# Substitutions in a nanobody designed against a RimI-like acetylase

An arginine projects from a helix at this site and offers hydrogen bonds to the backbone of a binding loop, with aromatic and charged residues on either side. It belongs to the target, a ribosomal protein S18 acetylase RimI-like enzyme from Micrococcales. The binder is a nanobody (VHH). All structures and binding outcomes here are computational estimates, and none has been measured.

Target sequence: MTTILRDPVPADADALAQLHVASWRETYSHLVPDGFFTADYLAGRQKMWNHILSHPRAERCIQVADLAGTIVGFASVGRESAVKETTVAAQAQVEAIYVVAAHHGTGIGQALLDATLGDSPAALWVAKDNPRAVAFYRRNGFEFDGTEDIDPATPQLIDARMVR

Starting nanobody: QVQLQESGGGLVQPGGSLRLSCAASGSTLSRRLVGWYRQVPGKERELVATIDEEGFPYFADSARGRFTISRGNAKNTVYLQMNNLKPEDTAVYYCWSLRVRSLGPPTWGQGTQVTVSS

Modelled complex:
């Protein structure tokens, strides 16, 4: 049985939103208040995916991992071209990589990263208390740069930036 | 936690214009997808327009060509410019936002009334 990487289509928005929220629930339920993942929360992520898929852009590369018609993972990489007084120009950002838990350790996450980012230098944000994701990014050459961010709605979840 | 405050609603004649503002406090809008939704009593909220964190807009069919959405430079404000208003645009307009690439929940403002009538 072979997983295929493909471009997303607008009809994928609901499935991607559900996968996205399911992955967060599986990964972060212990770091958020009880009842955090409401129907309104899912609806918000549906709105996000509908926006993204209705406005495809060359600067954003999205790949979907499709196993026999079922989406089991996705990755999104944005490429910004900015010259700033304090930053490196033309840097990519890994916006998200998620694979359903049943398919962890099968190489799908690596395939998604390779297909979206390749060997490019990039930055990303990851929860410090997500050891699987941190280990994955370290194997791919990323290291923490010391920048952190905390959403007051989830004060126990510390996002940290990694770069390569 | 971000808090959203809408302003700029009011009474206007058909063909008129209004500019709605959505101002954020408690956090910035720079990493957020921001949208305007509207609601007529007895109906569900419907999308009017969104603008993503990079400034790319999207418009519902009812708004395309008549409305524009923009971010304030270095500000925590998003604007909805509504031109050529029609009676069908009468509704309560809500600002909505969602932090992209993080777990933060969506946030709604309290709404501002727009009334288009002669």

Residues are numbered sequentially along each chain, without an antibody numbering scheme. The binder's CDR3 hydrogen-bonds to target Arg45 and reaches a group of aromatic side chains, while CDR1 and CDR2 meet at target His51. Each variant is compared with the parent sequence, the best design up to that point.

## 1. Proline 106 to threonine

Changing CDR3 proline 106 to threonine weakens predicted binding. The proline rests against target Asp40 and Tyr41, whereas the variant cannot be placed on the target with confidence. The ring probably both supplies a nonpolar surface and restrains the loop, which threonine would do less well.

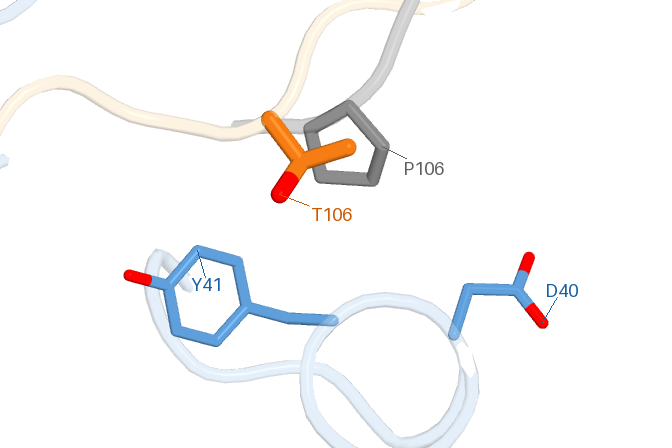
Proline 106 to threonine near target Asp40 and Tyr41, with the old side chain gray, the new one orange and target residues blue. These views use one predicted model apiece and draw its polar contacts as dashes; the discussion ignores those that don't recur across predictions.

## 2. Glutamate 53 to lysine

With CDR2 glutamate 53 changed to lysine, predicted affinity decreases. The glutamate lies close to target Glu95, so reversing its charge might seem to relieve a repulsion. Yet no reliable binding pose emerges, and the parent's contacts do not explain why.

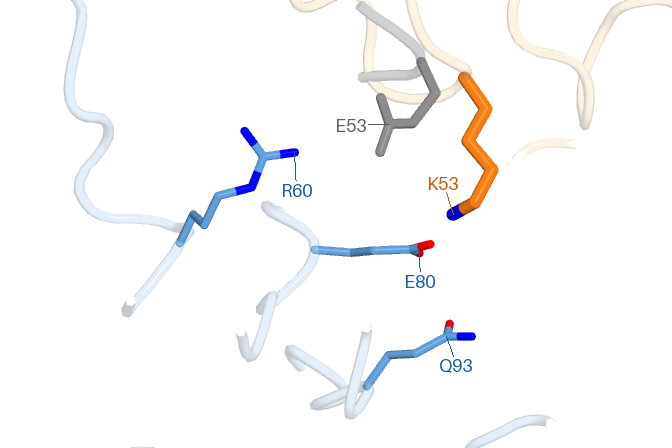
Glutamate 53 to lysine, with target Arg60, Glu80 and Gln93.

## 3. Threonine 50 to isoleucine

Predicted binding is weaker when CDR2 threonine 50 is changed to isoleucine. Thr50 hydrogen-bonds to target His51, and the variant's placement is uncertain. Isoleucine keeps the branched shape but lacks a hydroxyl, suggesting that the histidine needs a polar partner here.

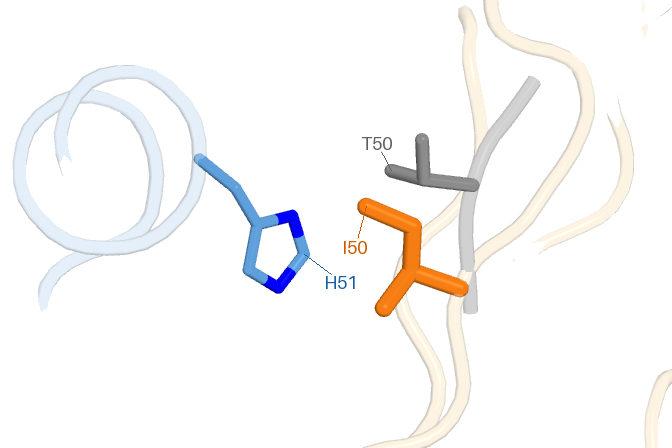
Threonine 50 to isoleucine beside target His51.

## 4. Tryptophan 96 to tyrosine

Substitution of CDR3 tryptophan 96 to tyrosine lowers predicted affinity. The indole lies over target Gly44 and Lys47, where glycine's lack of a side chain leaves room for a broad ring. Tyrosine yields no dependable pose, perhaps because its smaller ring covers this helix less fully.

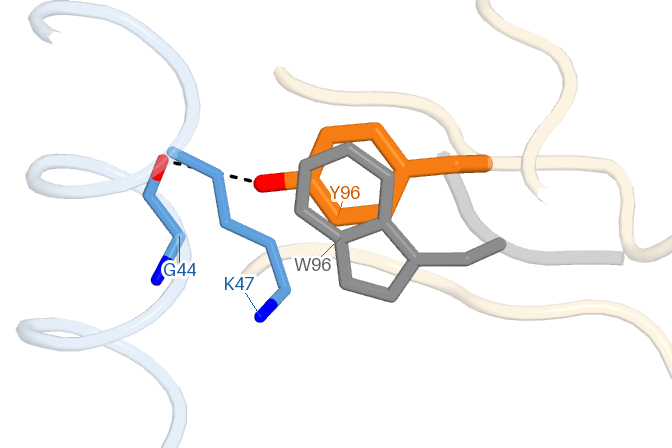
Tryptophan 96 to tyrosine, with target Gly44 and Lys47.

## 5. Serine 102 to glutamate

Changing CDR3 serine 102 to glutamate gives weaker predicted binding. Ser102 makes a backbone hydrogen bond to target Arg45, and the variant has no well-defined pose. Glutamate has the same backbone groups, so the likelier problem is its added bulk or its charge near target Asp151.

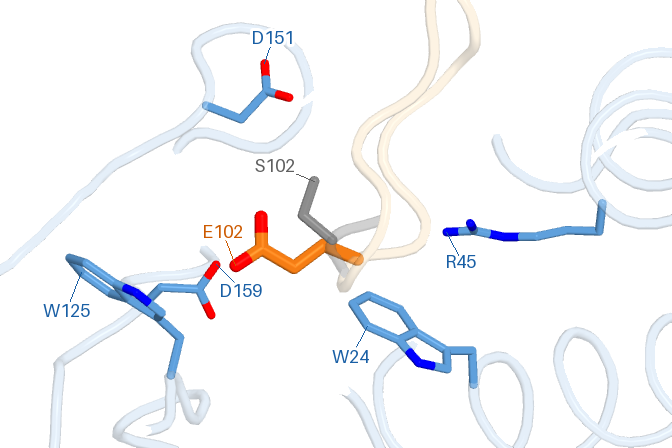
Serine 102 to glutamate, with target Trp24, Arg45, Trp125, Asp151 and Asp159.

## 6. Aspartate 52 to leucine

Predicted affinity decreases on changing CDR2 aspartate 52 to leucine. Asp52 both lies against target His51 and hydrogen-bonds to it, while the variant cannot be docked reliably. Leucine is similar in shape but nonpolar, which again suggests that His51 favors polar neighbors.

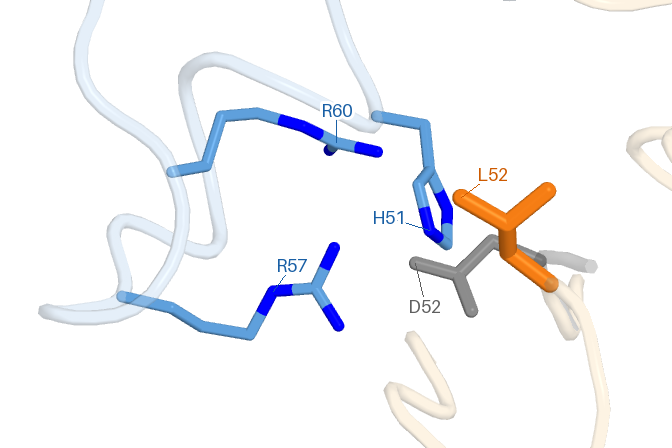
Aspartate 52 to leucine, laid onto the earlier design's pose, with target His51, Arg57 and Arg60.

## 7. Arginine 101 to phenylalanine

With CDR3 arginine 101 changed to phenylalanine, predicted binding is stronger. The arginine packs only against target Glu95. Phenylalanine keeps that contact and also meets His20, Met48, Trp49, Ile52, Ser76 and Ala96, a largely nonpolar pocket between helices and strands. An uncharged ring probably fills this space better than a side chain that is costly to bury. Binder Glu54 also gains packing against target Arg57. Phe101 enters the parent sequence.

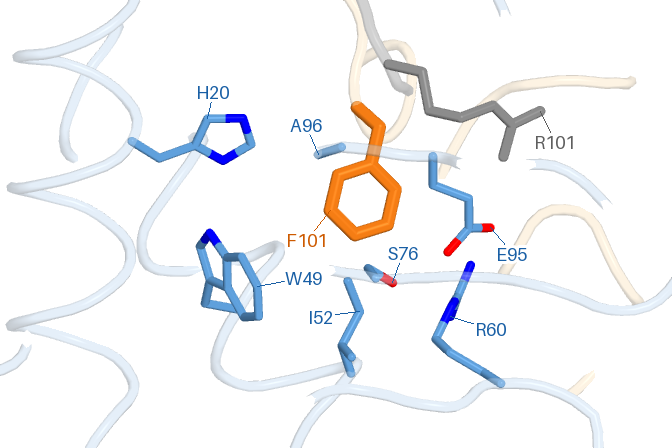
Arginine 101 to phenylalanine, with target His20, Trp49, Ile52, Arg60, Ser76, Glu95 and Ala96.

## 8. Arginine 32 to asparagine

Changing CDR1 arginine 32 to asparagine increases predicted affinity. Neither side chain touches the target consistently, although binder Leu103 gains a contact with target Thr154. The effect may be indirect, but the contacts do not establish a cause. Asn32 is carried forward alongside Phe101.

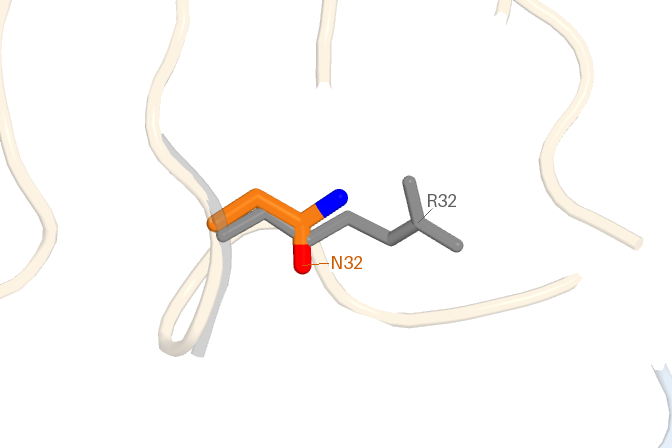
Arginine 32 to asparagine, with no target residue close enough to be drawn.

## 9. Glutamate 54 to leucine

Predicted binding weakens when CDR2 glutamate 54 is changed to leucine. The glutamate lies against target Arg57, whereas leucine only grazes Arg57, Glu59 and Glu80. A nonpolar side chain seems poorly suited to this charged patch, and Glu54 stays.

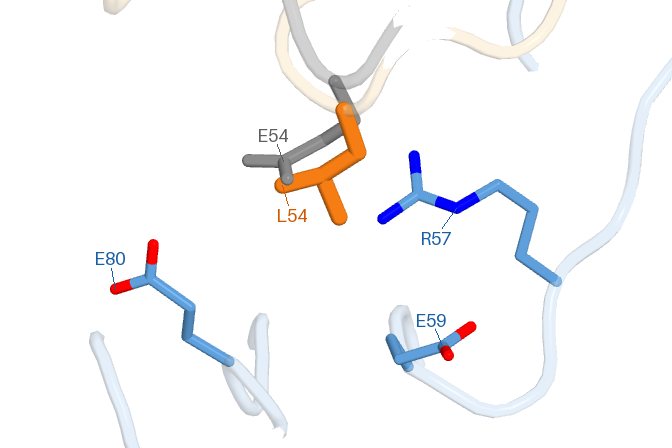
Glutamate 54 to leucine, with target Arg57, Glu59 and Glu80.

## 10. Phenylalanine 101 to arginine

Returning CDR3 phenylalanine 101 to arginine makes predicted binding much weaker. Of the target pocket contacts, only Glu95 remains, and binder Leu103 exchanges target Thr154 for Leu157. The reversal supports the inference that filling the pocket matters, including when Asn32 is present.

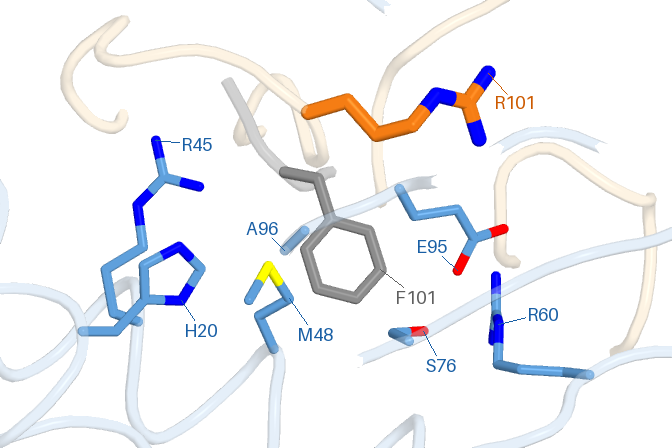
Phenylalanine 101 to arginine, with target His20, Arg45, Met48, Arg60, Ser76, Glu95 and Ala96.

## 11. Leucine 33 to proline

On changing CDR1 leucine 33 to proline, predicted affinity falls sharply. Leu33 sits against target His51, and the variant finds no convincing pose. Proline has less reach and no backbone amide hydrogen, so it may both remove the contact and distort the end of the loop.

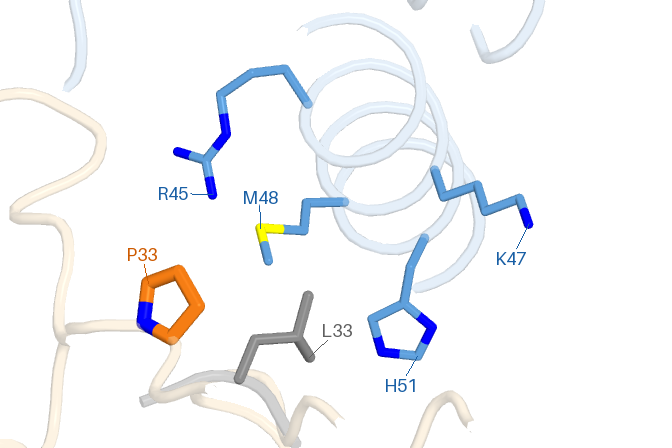
Leucine 33 to proline, with target Arg45, Lys47, Met48 and His51.

## 12. Phenylalanine 101 to leucine

Changing CDR3 phenylalanine 101 to leucine greatly decreases predicted affinity. Leucine still meets target Met48, Trp49, Ile52 and Glu95, but misses His20, Ser76 and Ala96. Binder Arg99 loses its salt bridge to target Asp151, and binder Leu103 loses both its backbone hydrogen bond to Tyr41 and its contact with Thr154. Hydrophobicity alone appears insufficient: the larger, flat ring may fill the pocket and steady the surrounding loop.

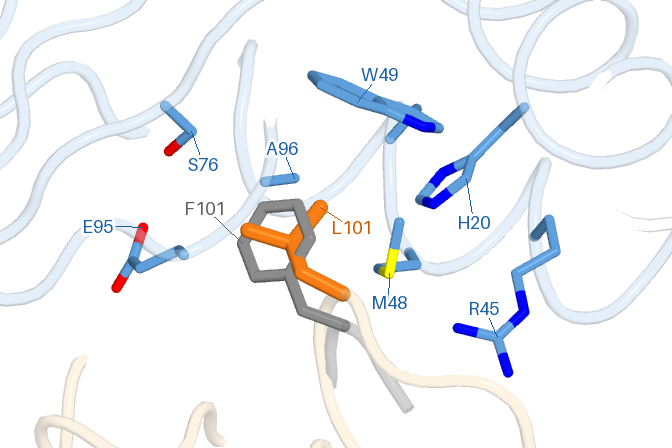
Phenylalanine 101 to leucine, with target His20, Arg45, Met48, Trp49, Ser76, Glu95 and Ala96.

## 13. Arginine 99 to asparagine

Predicted binding is far weaker with CDR3 arginine 99 changed to asparagine. Arg99 forms a salt bridge to target Asp151 and a backbone hydrogen bond to target Arg45. The variant's position on the target is unresolved, plausibly because a short, neutral side chain cannot supply that ion pair.

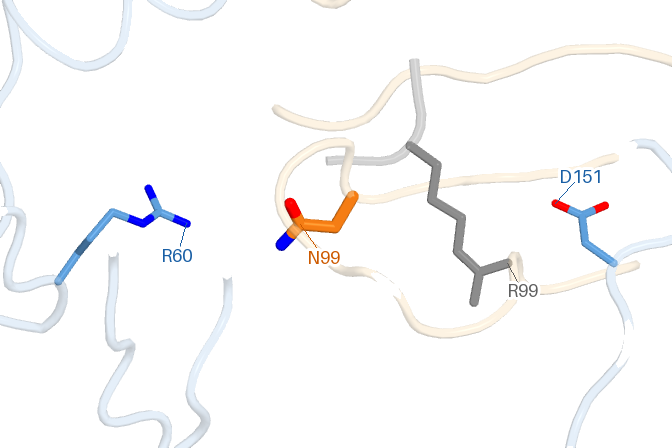
Arginine 99 to asparagine, with target Arg60 and Asp151.

## 14. Phenylalanine 56 to lysine

Substitution of CDR2 phenylalanine 56 to lysine strengthens predicted binding. The ring rests on target Arg57, while lysine makes no persistent target contact. The contacts therefore do not account for the gain, although lysine may better suit a charged, exposed edge. Lys56 joins the parent sequence.

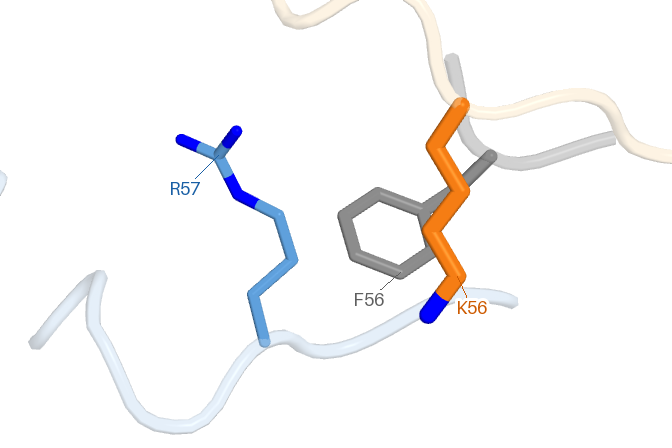
Phenylalanine 56 to lysine beside target Arg57.

## 15. Glycine 55 to aspartate

Predicted affinity increases when CDR2 glycine 55 is changed to aspartate. Neither residue holds a stable contact with the target. However, neighboring Lys56 now lies against target Arg57 and forms a salt bridge to Glu59. Binder Leu103 gains target Leu157, while binder Val100 loses target Met48. Aspartate may help by settling the CDR2 turn, and it is retained.

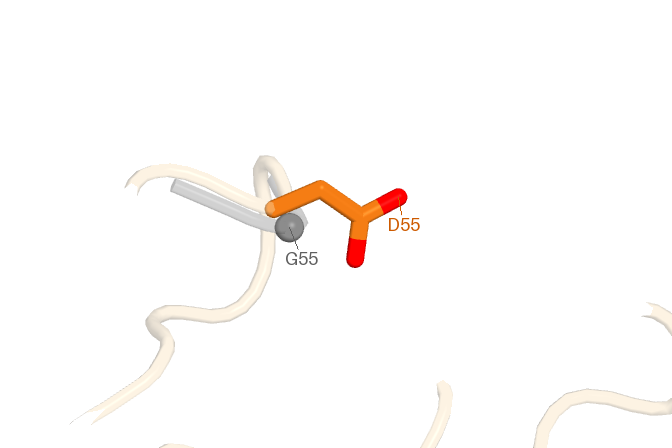
Glycine 55 to aspartate, with no target residue close enough to be drawn.

## The resulting design

The best design combines arginine 32 to asparagine, glycine 55 to aspartate, phenylalanine 56 to lysine and arginine 101 to phenylalanine. Its predicted binding is much stronger than that of the starting nanobody, and its interface is modelled with confidence.

Final nanobody: QVQLQESGGGLVQPGGSLRLSCAASGSTLSRNLVGWYRQVPGKERELVATIDEEDKPYFADSARGRFTISRGNAKNTVYLQMNNLKPEDTAVYYCWSLRVFSLGPPTWGQGTQVTVSS

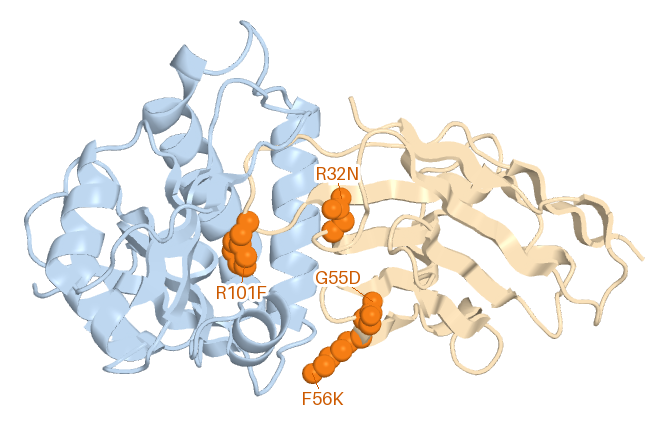
The whole final complex, with the target pale blue, the binder pale orange and side chains that differ from the start as orange spheres.

## What the predictions favor

The predictions favor a CDR3 that places an aromatic ring at position 101, in the pocket lined by target His20, Met48, Trp49 and Ile52, and a long positive side chain at 99, facing target Asp149 and Asp151. The backbone of binder residues 99, 102 and 104 hydrogen-bonds to target Arg45. Binder Leu103 sits among target Trp24, Tyr28, Phe36 and Phe37, though no alternative is tested there. Tryptophan at 96, serine at 102 and proline at 106 each outperform the substitution tried.

Around target His51, the models prefer leucine at binder position 33 and hydrogen-bonding side chains at 50 and 52. The adjoining charged patch suits a polar CDR2. In the final model, binder Asp52 pairs with target Arg57, Glu53 with Arg57 and Arg60, and Lys56 with Glu59 and Glu80, while Glu54 hydrogen-bonds to target Ser81. Asn32 and Asp55 appear to help indirectly.

The predictions disfavor nonpolar replacements at 50, 52 and 54, lysine at 53 and glutamate at 102. The largest predicted losses come from proline at 33, asparagine at 99, and arginine or leucine in place of the ring at 101.